Binder variants against a bacterial carrier domain-containing protein

Target, a bacterial carrier domain-containing protein or one domain of it: METVIEQLKTIIADQLDANIERAEITREIPLLEDGLGLDSIMLVELISLVEETFHFQFDEDELDMAIFTNLDTLAAFVTAKQPLQTA

Starting minibinder, 83 residues: SPVQRAFLREVERYARTALIIASLMGDERLVRLFKEFFRRALRTGEVKRMGRRATPGNVFSAATDAFVLFLRGFRPEVERLNQ

Predicted complex (target, then binder):
């Protein structure tokens, strides 16, 4: 029974090649250069891993940097895509 | 095959996503490099070869794995050409 937040931390800390430790990842820290420092390549990799993990796909017109502001905004978007546990 | 077509469609979708993100980040150099890298990969059949691992039950995860491998191979090439 792992939360969306905990699953996202696992992706960022363990599955990205970003040198980010899990302890650095909080719900409010910015994901990009003003926080965790994800660059464009890492963000694309993150998107791919999120889609695989949560079994949904970002539509091209949904891609908005506001989604990737911090862990909370990303988790809220993901949760809205998973009202039933299946994609 | 239907599985191979689904795999290719997903990899192409990821490539378009990469270009959109690079553009939104304002990384024009990366936009040009993504366009060239993905164009080469799609034209050489490299993506098709990676897709032979795909099955009806794992097509999305196979596409994600292939795309992540492209990104990881792409990063050293970018660094070599631009660093």
């Amino acid at each position: 029974m792992e939360t969306v937040i905990e699953q996202l931390k696992t992706i960022i800390a363990d599955q990205l090649d970003a040198n980010i430790e899990r302890a650095e990842i909080t719900r409010e820290i910015p994901l990009l250069e003003d926080g965790l420092g994800l660059d464009s390549i890492m963000l694309v990799e993150l998107i791919s891993l999120v889609e695989e993990t949560f079994h949904f796909q970002f539509d091209e017109d949904e891609l908005d940097m506001a989604i990737f502001t911090n862990l909370d905004t990303l988790a809220a978007f993901v949760t809205a895509k998973q009202p039933l546990q299946t994609a | 095959s239907p599985v191979q077509r689904a795999f290719l469609r997903e990899v192409e979708r990821y490539a378009r996503t990469a270009l959109i993100i690079a553009s939104l980040m304002g990384d024009e150099r990366l936009v040009r490099l993504f366009k060239e890298f993905f164009r080469r990969a799609l034209r050489t059949g490299e993506v098709k070869r990676m897709g032979r691992r795909a099955t009806p039950g794992n097509v999305f995860s196979a596409a994600t794995d292939a795309f992540v491998l492209f990104l990881r191979g792409f990063r050293p090439e970018v660094e070599r050409l631009n660093q």

The site centered on the target helix running from Ser40 to Glu52. There the target offered a hydrophobic patch of Ile41, Leu43, Val44 and Ile47, extended by Leu63 and Met65 and accompanied by the acidic Asp39, Glu45, Glu51, Glu52 and Glu60. The binder met this surface mainly with helices 1 and 4. All structures and outcomes here were computed, and none was measured in an experiment. Each step altered the incumbent, the best design up to that point, and was compared with it.

Step 1. D27E, F60S and S61R were made together. The binder's loop residue Asp27 had grazed target Ser40, while on helix 4 Phe60 had grazed target Gln57 and Ser61 had rested against target Glu52. Taken as a set, the substitutions appeared to favor predicted binding, and all three entered the incumbent. Glu27 hydrogen-bonded to target Ser40, Arg61 formed a salt bridge with target Glu52, and Ser60 brushed the same glutamate. Binder Met25 lost its contact with target Asp39. The longer side chains at 27 and 61 may have reached their partners better, but no single substitution could be credited.

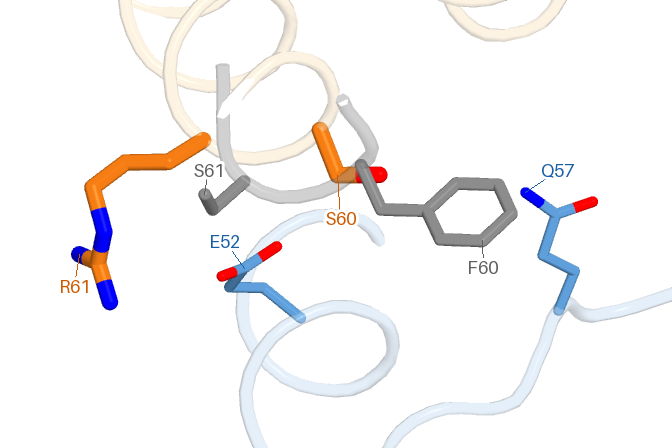
S61R and F60S beside target Glu52 and Gln57, with old side chains in gray, new ones in orange and target residues in blue. Only one of the repeated predictions is pictured each time, with dashes for its possible hydrogen bonds; the discussion ignores those that don't recur across predictions.

Step 2. R16H replaced a helix 1 arginine that had lain against target Glu60 and formed a salt bridge with it. The modelled interface after R16H was plausibly far less stable, and the incumbent stayed. The variant could not be placed reliably on the target. Histidine is shorter than arginine and mostly uncharged at neutral pH, so it probably could not sustain the ion pair.

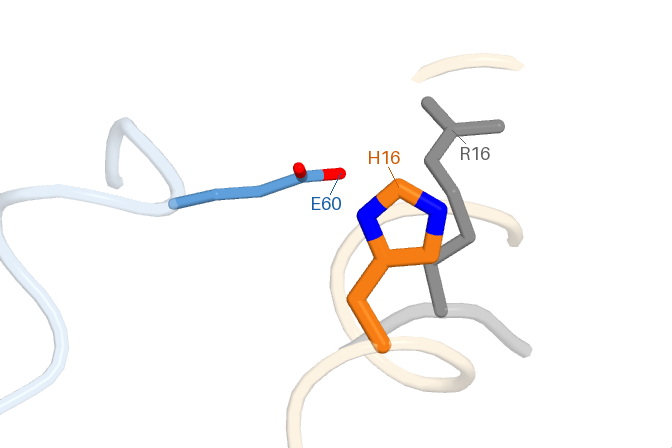
R16H near target Glu60, with the variant laid onto the earlier design's pose.

Step 3. T17A changed a helix 1 threonine that had packed against target Ile47. After T17A, the binder was predicted to bind much more loosely, so Thr17 was kept. No dependable binding arrangement emerged. Alanine lacks threonine's branching methyl and hydroxyl groups and may have left a gap over the hydrophobic patch.

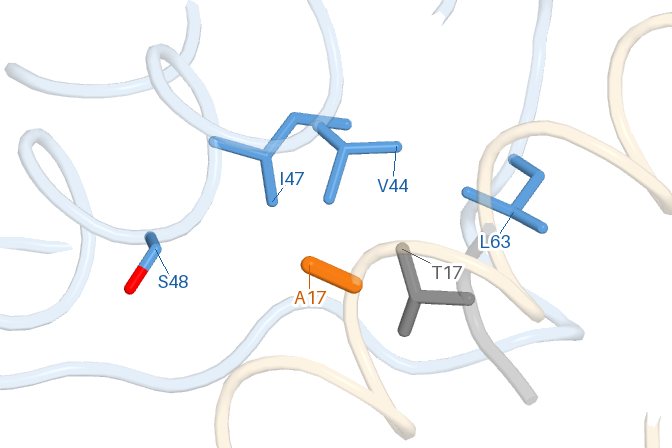
T17A with target Val44, Ile47, Ser48 and Leu63.

Step 4. R72E reversed a charge on helix 4, where Arg72 had formed a salt bridge with target Glu45 and hydrogen bonds to the backbone of target Gln15 and Leu16. The prediction for R72E was a far better binder, which became the incumbent. Glu72 lay against target Glu45, a pairing of like charges that did not explain the gain. Elsewhere, binder Val68 now met target Leu49 and binder Phe74 met target Ile41, so helix 4 may have settled into better hydrophobic packing.

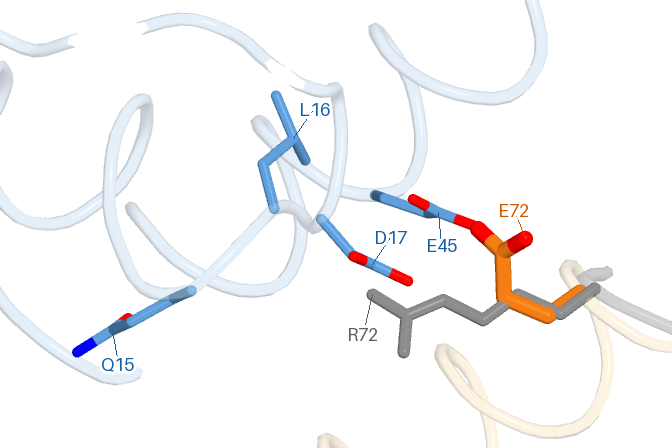
R72E with target Gln15, Leu16, Asp17 and Glu45.

Step 5. R75F put an aromatic ring on helix 4, in place of an arginine that had paired with target Asp39 and leaned on target Ile41. When introduced into this binder, R75F severely impaired computed binding and was not kept. The position of the variant on the target was uncertain. Phenylalanine could in principle cover an isoleucine, but it offers nothing to a carboxylate, which suggested that the salt bridge mattered.

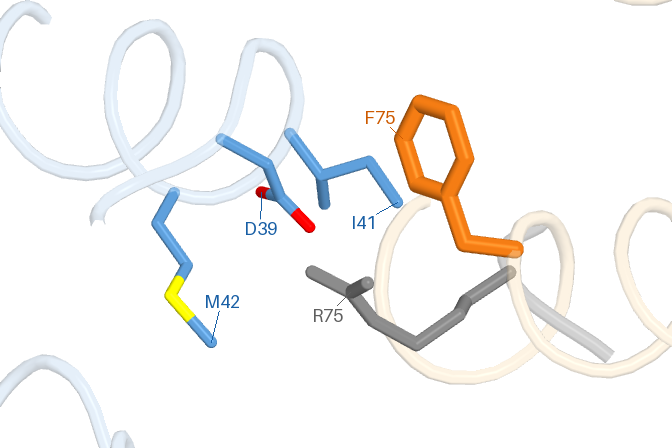
R75F with target Asp39, Ile41 and Met42.

Step 6. E27N altered the binder's loop glutamate, which had hydrogen-bonded to target Ser40. E27N rendered the binder far less potent in predicted binding, and Glu27 remained. There was no reliable complex from which to read new contacts. Asparagine can form hydrogen bonds, but being shorter and neutral it may have lacked the reach or acceptor strength for this one.

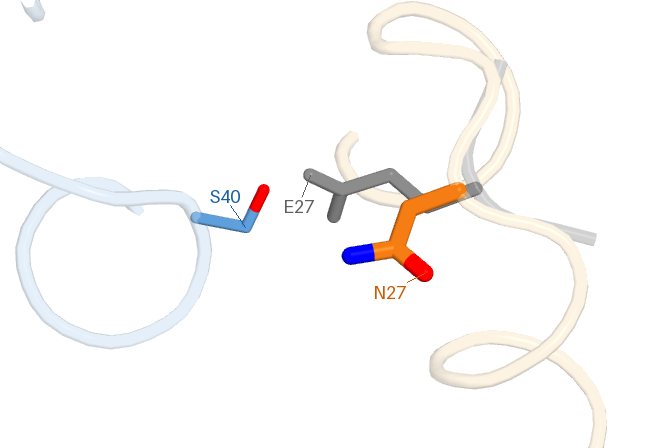
E27N beside target Ser40.

Step 7. L71Y replaced a helix 4 leucine that had sat on target Val44 and Glu45. Taken on its own, L71Y appeared to strongly disfavor binding in the model, and the incumbent stood. Tyr71 kept both contacts and added target Ile41. On helix 1, Tyr14 gained a hydrogen bond to target Glu51, and Arg16 and Thr17 gained packing against target Glu60 and Leu63, respectively. However, binder Thr64 lost target Ser48 and Leu49, and binder Val68 also lost Leu49. The bulky ring probably levered part of helix 4 away, at a cost the new contacts did not repay.

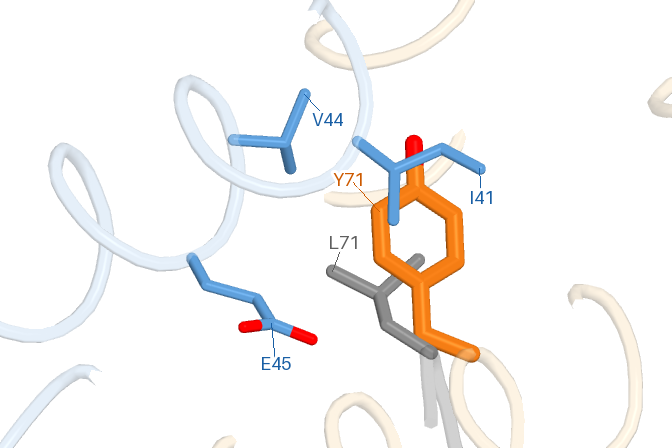
L71Y with target Ile41, Val44 and Glu45.

Step 8. S60T added a methyl group to a helix 4 serine that had only brushed target Glu52. The computed interface after S60T was plausibly less stable, and Ser60 was retained. Thr60 made the same marginal contact, so the contacts did not explain the decline. A side chain branched close to the backbone may have suited this helical position less well.

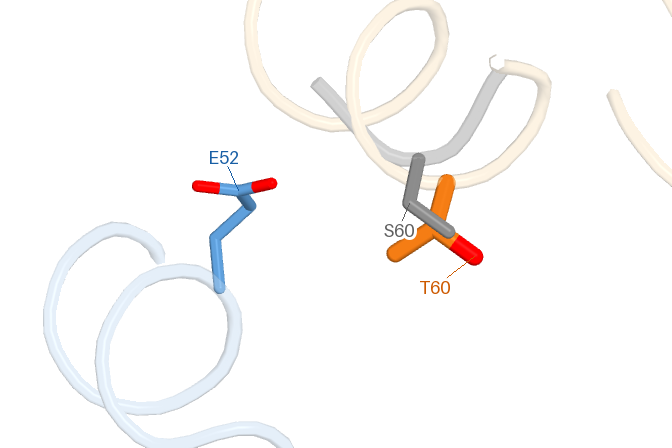
S60T beside target Glu52.

Step 9. R13S, R16G and S60H were combined. Binder Arg13 had formed a salt bridge with target Glu51 and lain against target Gln57, Arg16 had paired with target Glu60, and Ser60 had grazed target Glu52. After these substitutions, the binder was expected to bind much more loosely, and none was carried forward. The variant found no well-defined placement. Removing both helix 1 ion pairs was a plausible cause, and glycine may also have loosened the helix, but the effects could not be separated.

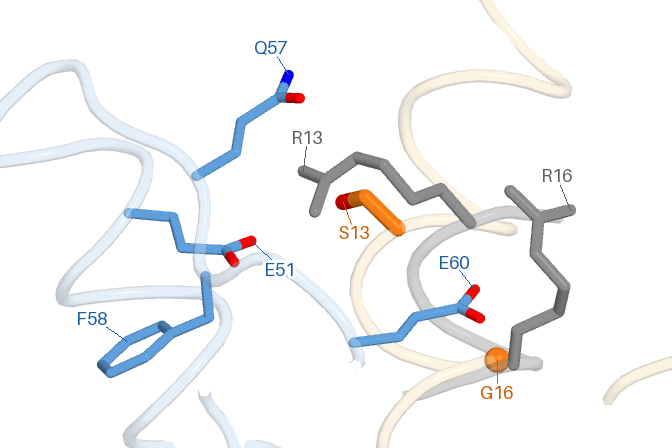
R13S and R16G laid onto the earlier design's pose, with target Glu51, Gln57, Phe58 and Glu60.

Step 10. E27D and R75E were made together. Binder Glu27 had hydrogen-bonded to target Ser40, and Arg75 had paired with target Asp39 while touching target Ile41. The prediction for the pair was a far worse binder, leaving the incumbent unchanged. Asp27 scarcely reached Ser40, and Glu75 kept the Ile41 contact without the salt bridge. Binder Met25 gained target Leu32 and Asp39, while binder Thr64 lost target Leu49. Either missing polar interaction could have contributed, in keeping with steps 5 and 6.

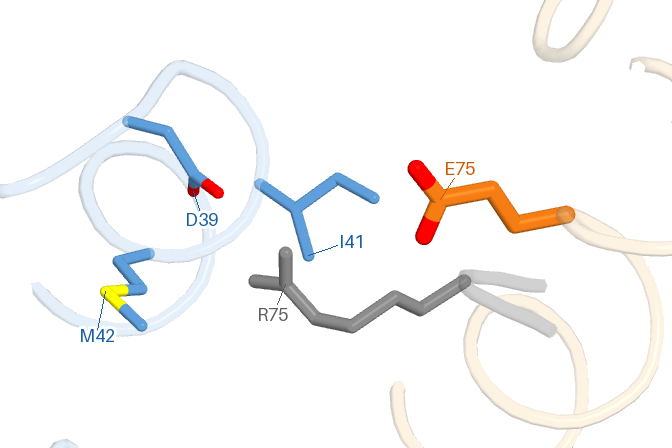
R75E with target Asp39, Ile41 and Met42.

Step 11. R13Q and S60K removed a positive charge from helix 1 and added one to helix 4. Arg13 had engaged target Glu51 and Gln57, and Ser60 had lightly touched target Glu52. When introduced into this binder, the pair greatly impaired predicted binding and was dropped. How the variant would sit on the target was unresolved. Neutral glutamine could not replace the salt bridge to Glu51, a likely cost, although the lysine may also have been responsible.

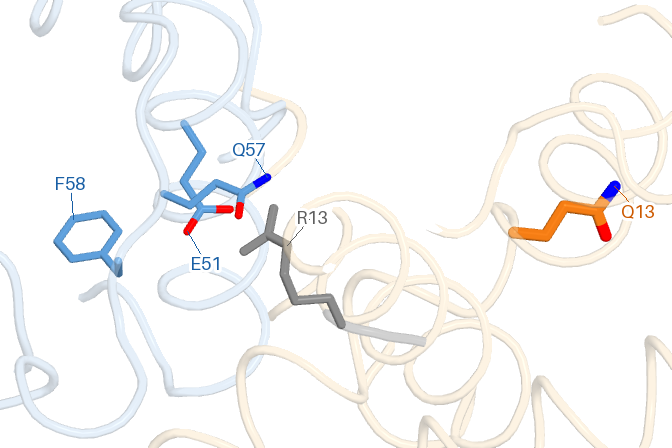
R13Q laid onto the earlier design's pose, with target Glu51, Gln57 and Phe58.

Step 12. I21V shortened a helix 1 isoleucine that had nestled among target Leu43, Val44 and Ile47. I21V rendered the binder much less potent in modelled binding, so Ile21 stayed. Val21 still met Leu43 and Val44 but no longer reached Ile47. Binder Phe34 and Leu71 picked up contacts with target Ile41, which apparently did not offset the looser fit at the center of the patch.

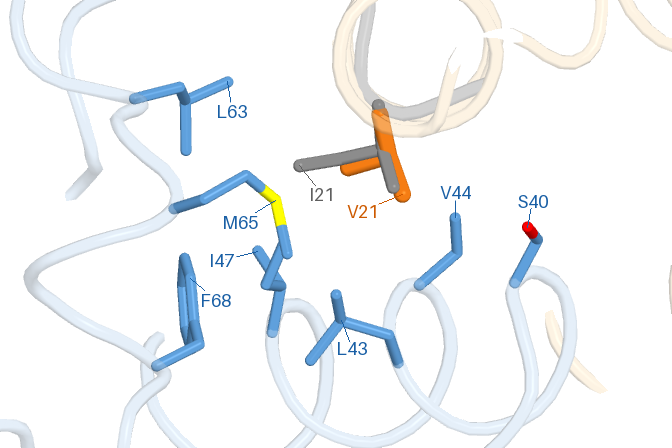
I21V among target residues including Leu43, Val44, Ile47, Leu63 and Met65.

Step 13. S60D placed an acid on helix 4, where serine had made glancing contact with target Glu52. Taken on its own, S60D appeared to weigh heavily against predicted binding, and it was discarded. The model gave no trustworthy placement. Repulsion between the new carboxylate and target Glu52 was a reasonable inference.

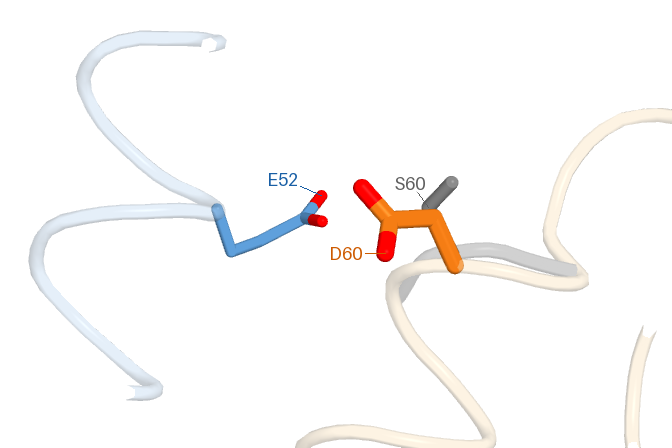
S60D near target Glu52, with the variant laid onto the earlier design's pose.

Step 14. A22F enlarged a helix 1 alanine that had made no consistent contact with the target. The predicted interface after A22F was plausibly more stable, and the variant became the incumbent. Phe22 packed against target Ser40, Ile41 and Val44, and binder Leu71 also gained Ile41. The ring probably filled space that alanine had left open and buried more of the hydrophobic patch.

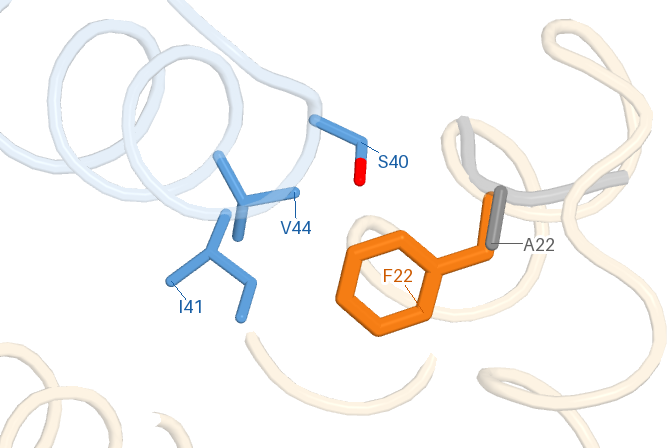
A22F with target Ser40, Ile41 and Val44.

Step 15. L30P changed a helix 2 leucine that had only skimmed target Ser40. After L30P, the binder was predicted to bind more loosely, and Leu30 was kept. Pro30 had no lasting target contact. Proline lacks a backbone amide hydrogen and restricts the chain, so it may have disturbed helix 2 or the preceding loop, besides removing leucine's bulk.

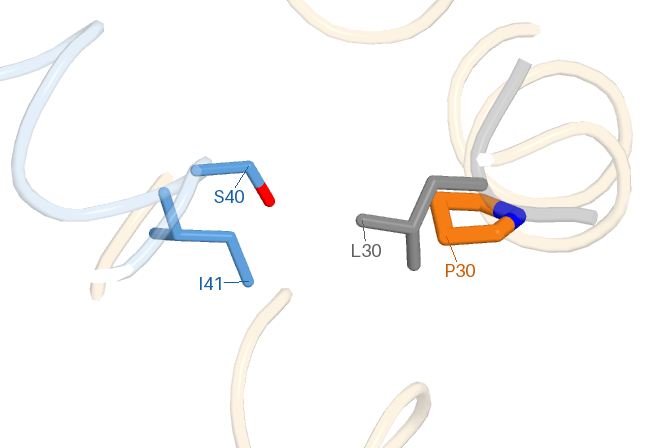
L30P with target Ser40 and Ile41.

Step 16. R29E reversed the charge of a helix 2 arginine that had no regular partner on the target. The prediction for R29E was essentially no change in binding, and the incumbent kept Arg29. Glu29 likewise stayed clear of the target, although binder Val68 gained a contact with target Glu45. Charge probably mattered little at this position outside the interface.

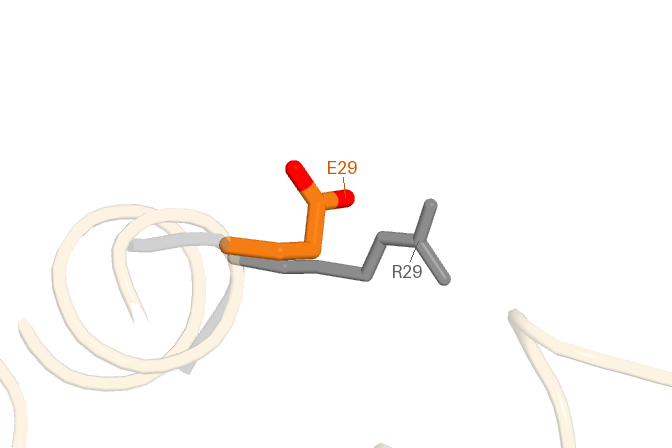
R29E, with no target residue close enough to be drawn.

Step 17. Y14L and E72R were combined, the latter restoring the starting residue. Tyr14 on helix 1 had rested on target Ser48, and Glu72 on helix 4 had sat near the like charge of target Glu45. When introduced into this binder, the pair improved computed binding, and both were kept. Leu14 still covered Ser48, and Arg72 regained its salt bridge with Glu45 and its hydrogen bond to the backbone of target Gln15. Binder Arg16 added packing against target Glu60, binder Ser60 hydrogen-bonded to target Glu52, and binder Thr64 lost target Leu49. The restored ion pair looked favorable, but step 4 had strongly preferred glutamate here. Leu14 may have supplied the gain, or the preference at 72 may have shifted with Leu14 and Phe22 present.

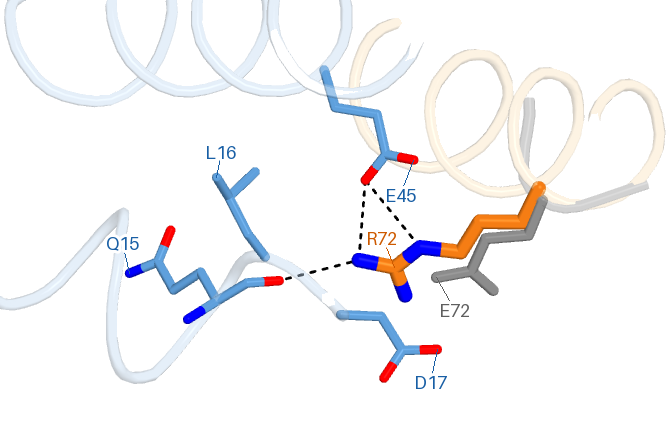
E72R with target Gln15, Leu16, Asp17 and Glu45.

The incumbent after step 17 was the best design overall. It differed from the start by Y14L, A22F, D27E, F60S and S61R, ranked far above it in predicted binding, and had a confidently modelled interface.

Final design: SPVQRAFLREVERLARTALIIFSLMGEERLVRLFKEFFRRALRTGEVKRMGRRATPGNVSRAATDAFVLFLRGFRPEVERLNQ

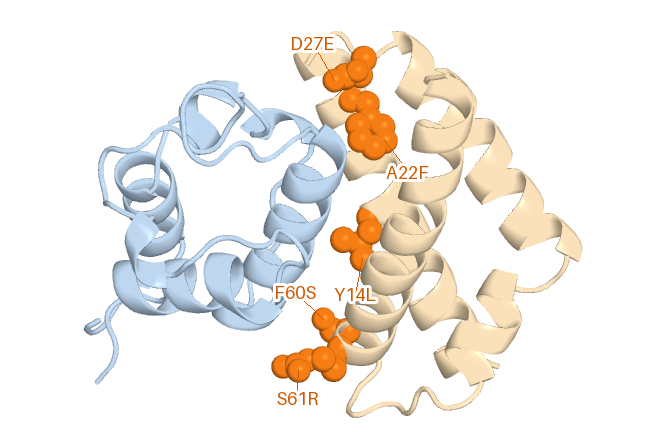
The final complex, with the target in pale blue, the binder in pale orange and the side chains that differ from the start as orange spheres.

Overall, the predictions favored a closely fitted hydrophobic center. On binder helix 1, that meant Ile21 long enough to reach target Ile47, threonine over alanine at 17, and a large nonpolar side chain at 22 to cover target Ile41 and Val44. Binder Ile20, Leu24 and Met25, which were never varied, extended the contact toward target Leu63 and Met65. On helix 4, leucine suited position 71 better than tyrosine, with Phe67, Val68 and Phe74 packing alongside it.

Around that center, the predictions favored long side chains with polar partners: binder Arg16 for target Glu60, Arg75 for target Asp39 and Glu27 for target Ser40, although that last hydrogen bond was not evident in the final complex. Arg13 for target Glu51, Arg61 for target Glu52 and Leu14 over target Ser48 were supported only by combined substitutions, and the best charge at 72 remained unsettled. Binder position 60 fared best as a small, neutral serine. The predictions argued against removing the arginines at 16 and 75, shrinking 17 or 21, crowding 71, placing an acid at 60 or putting proline at 30.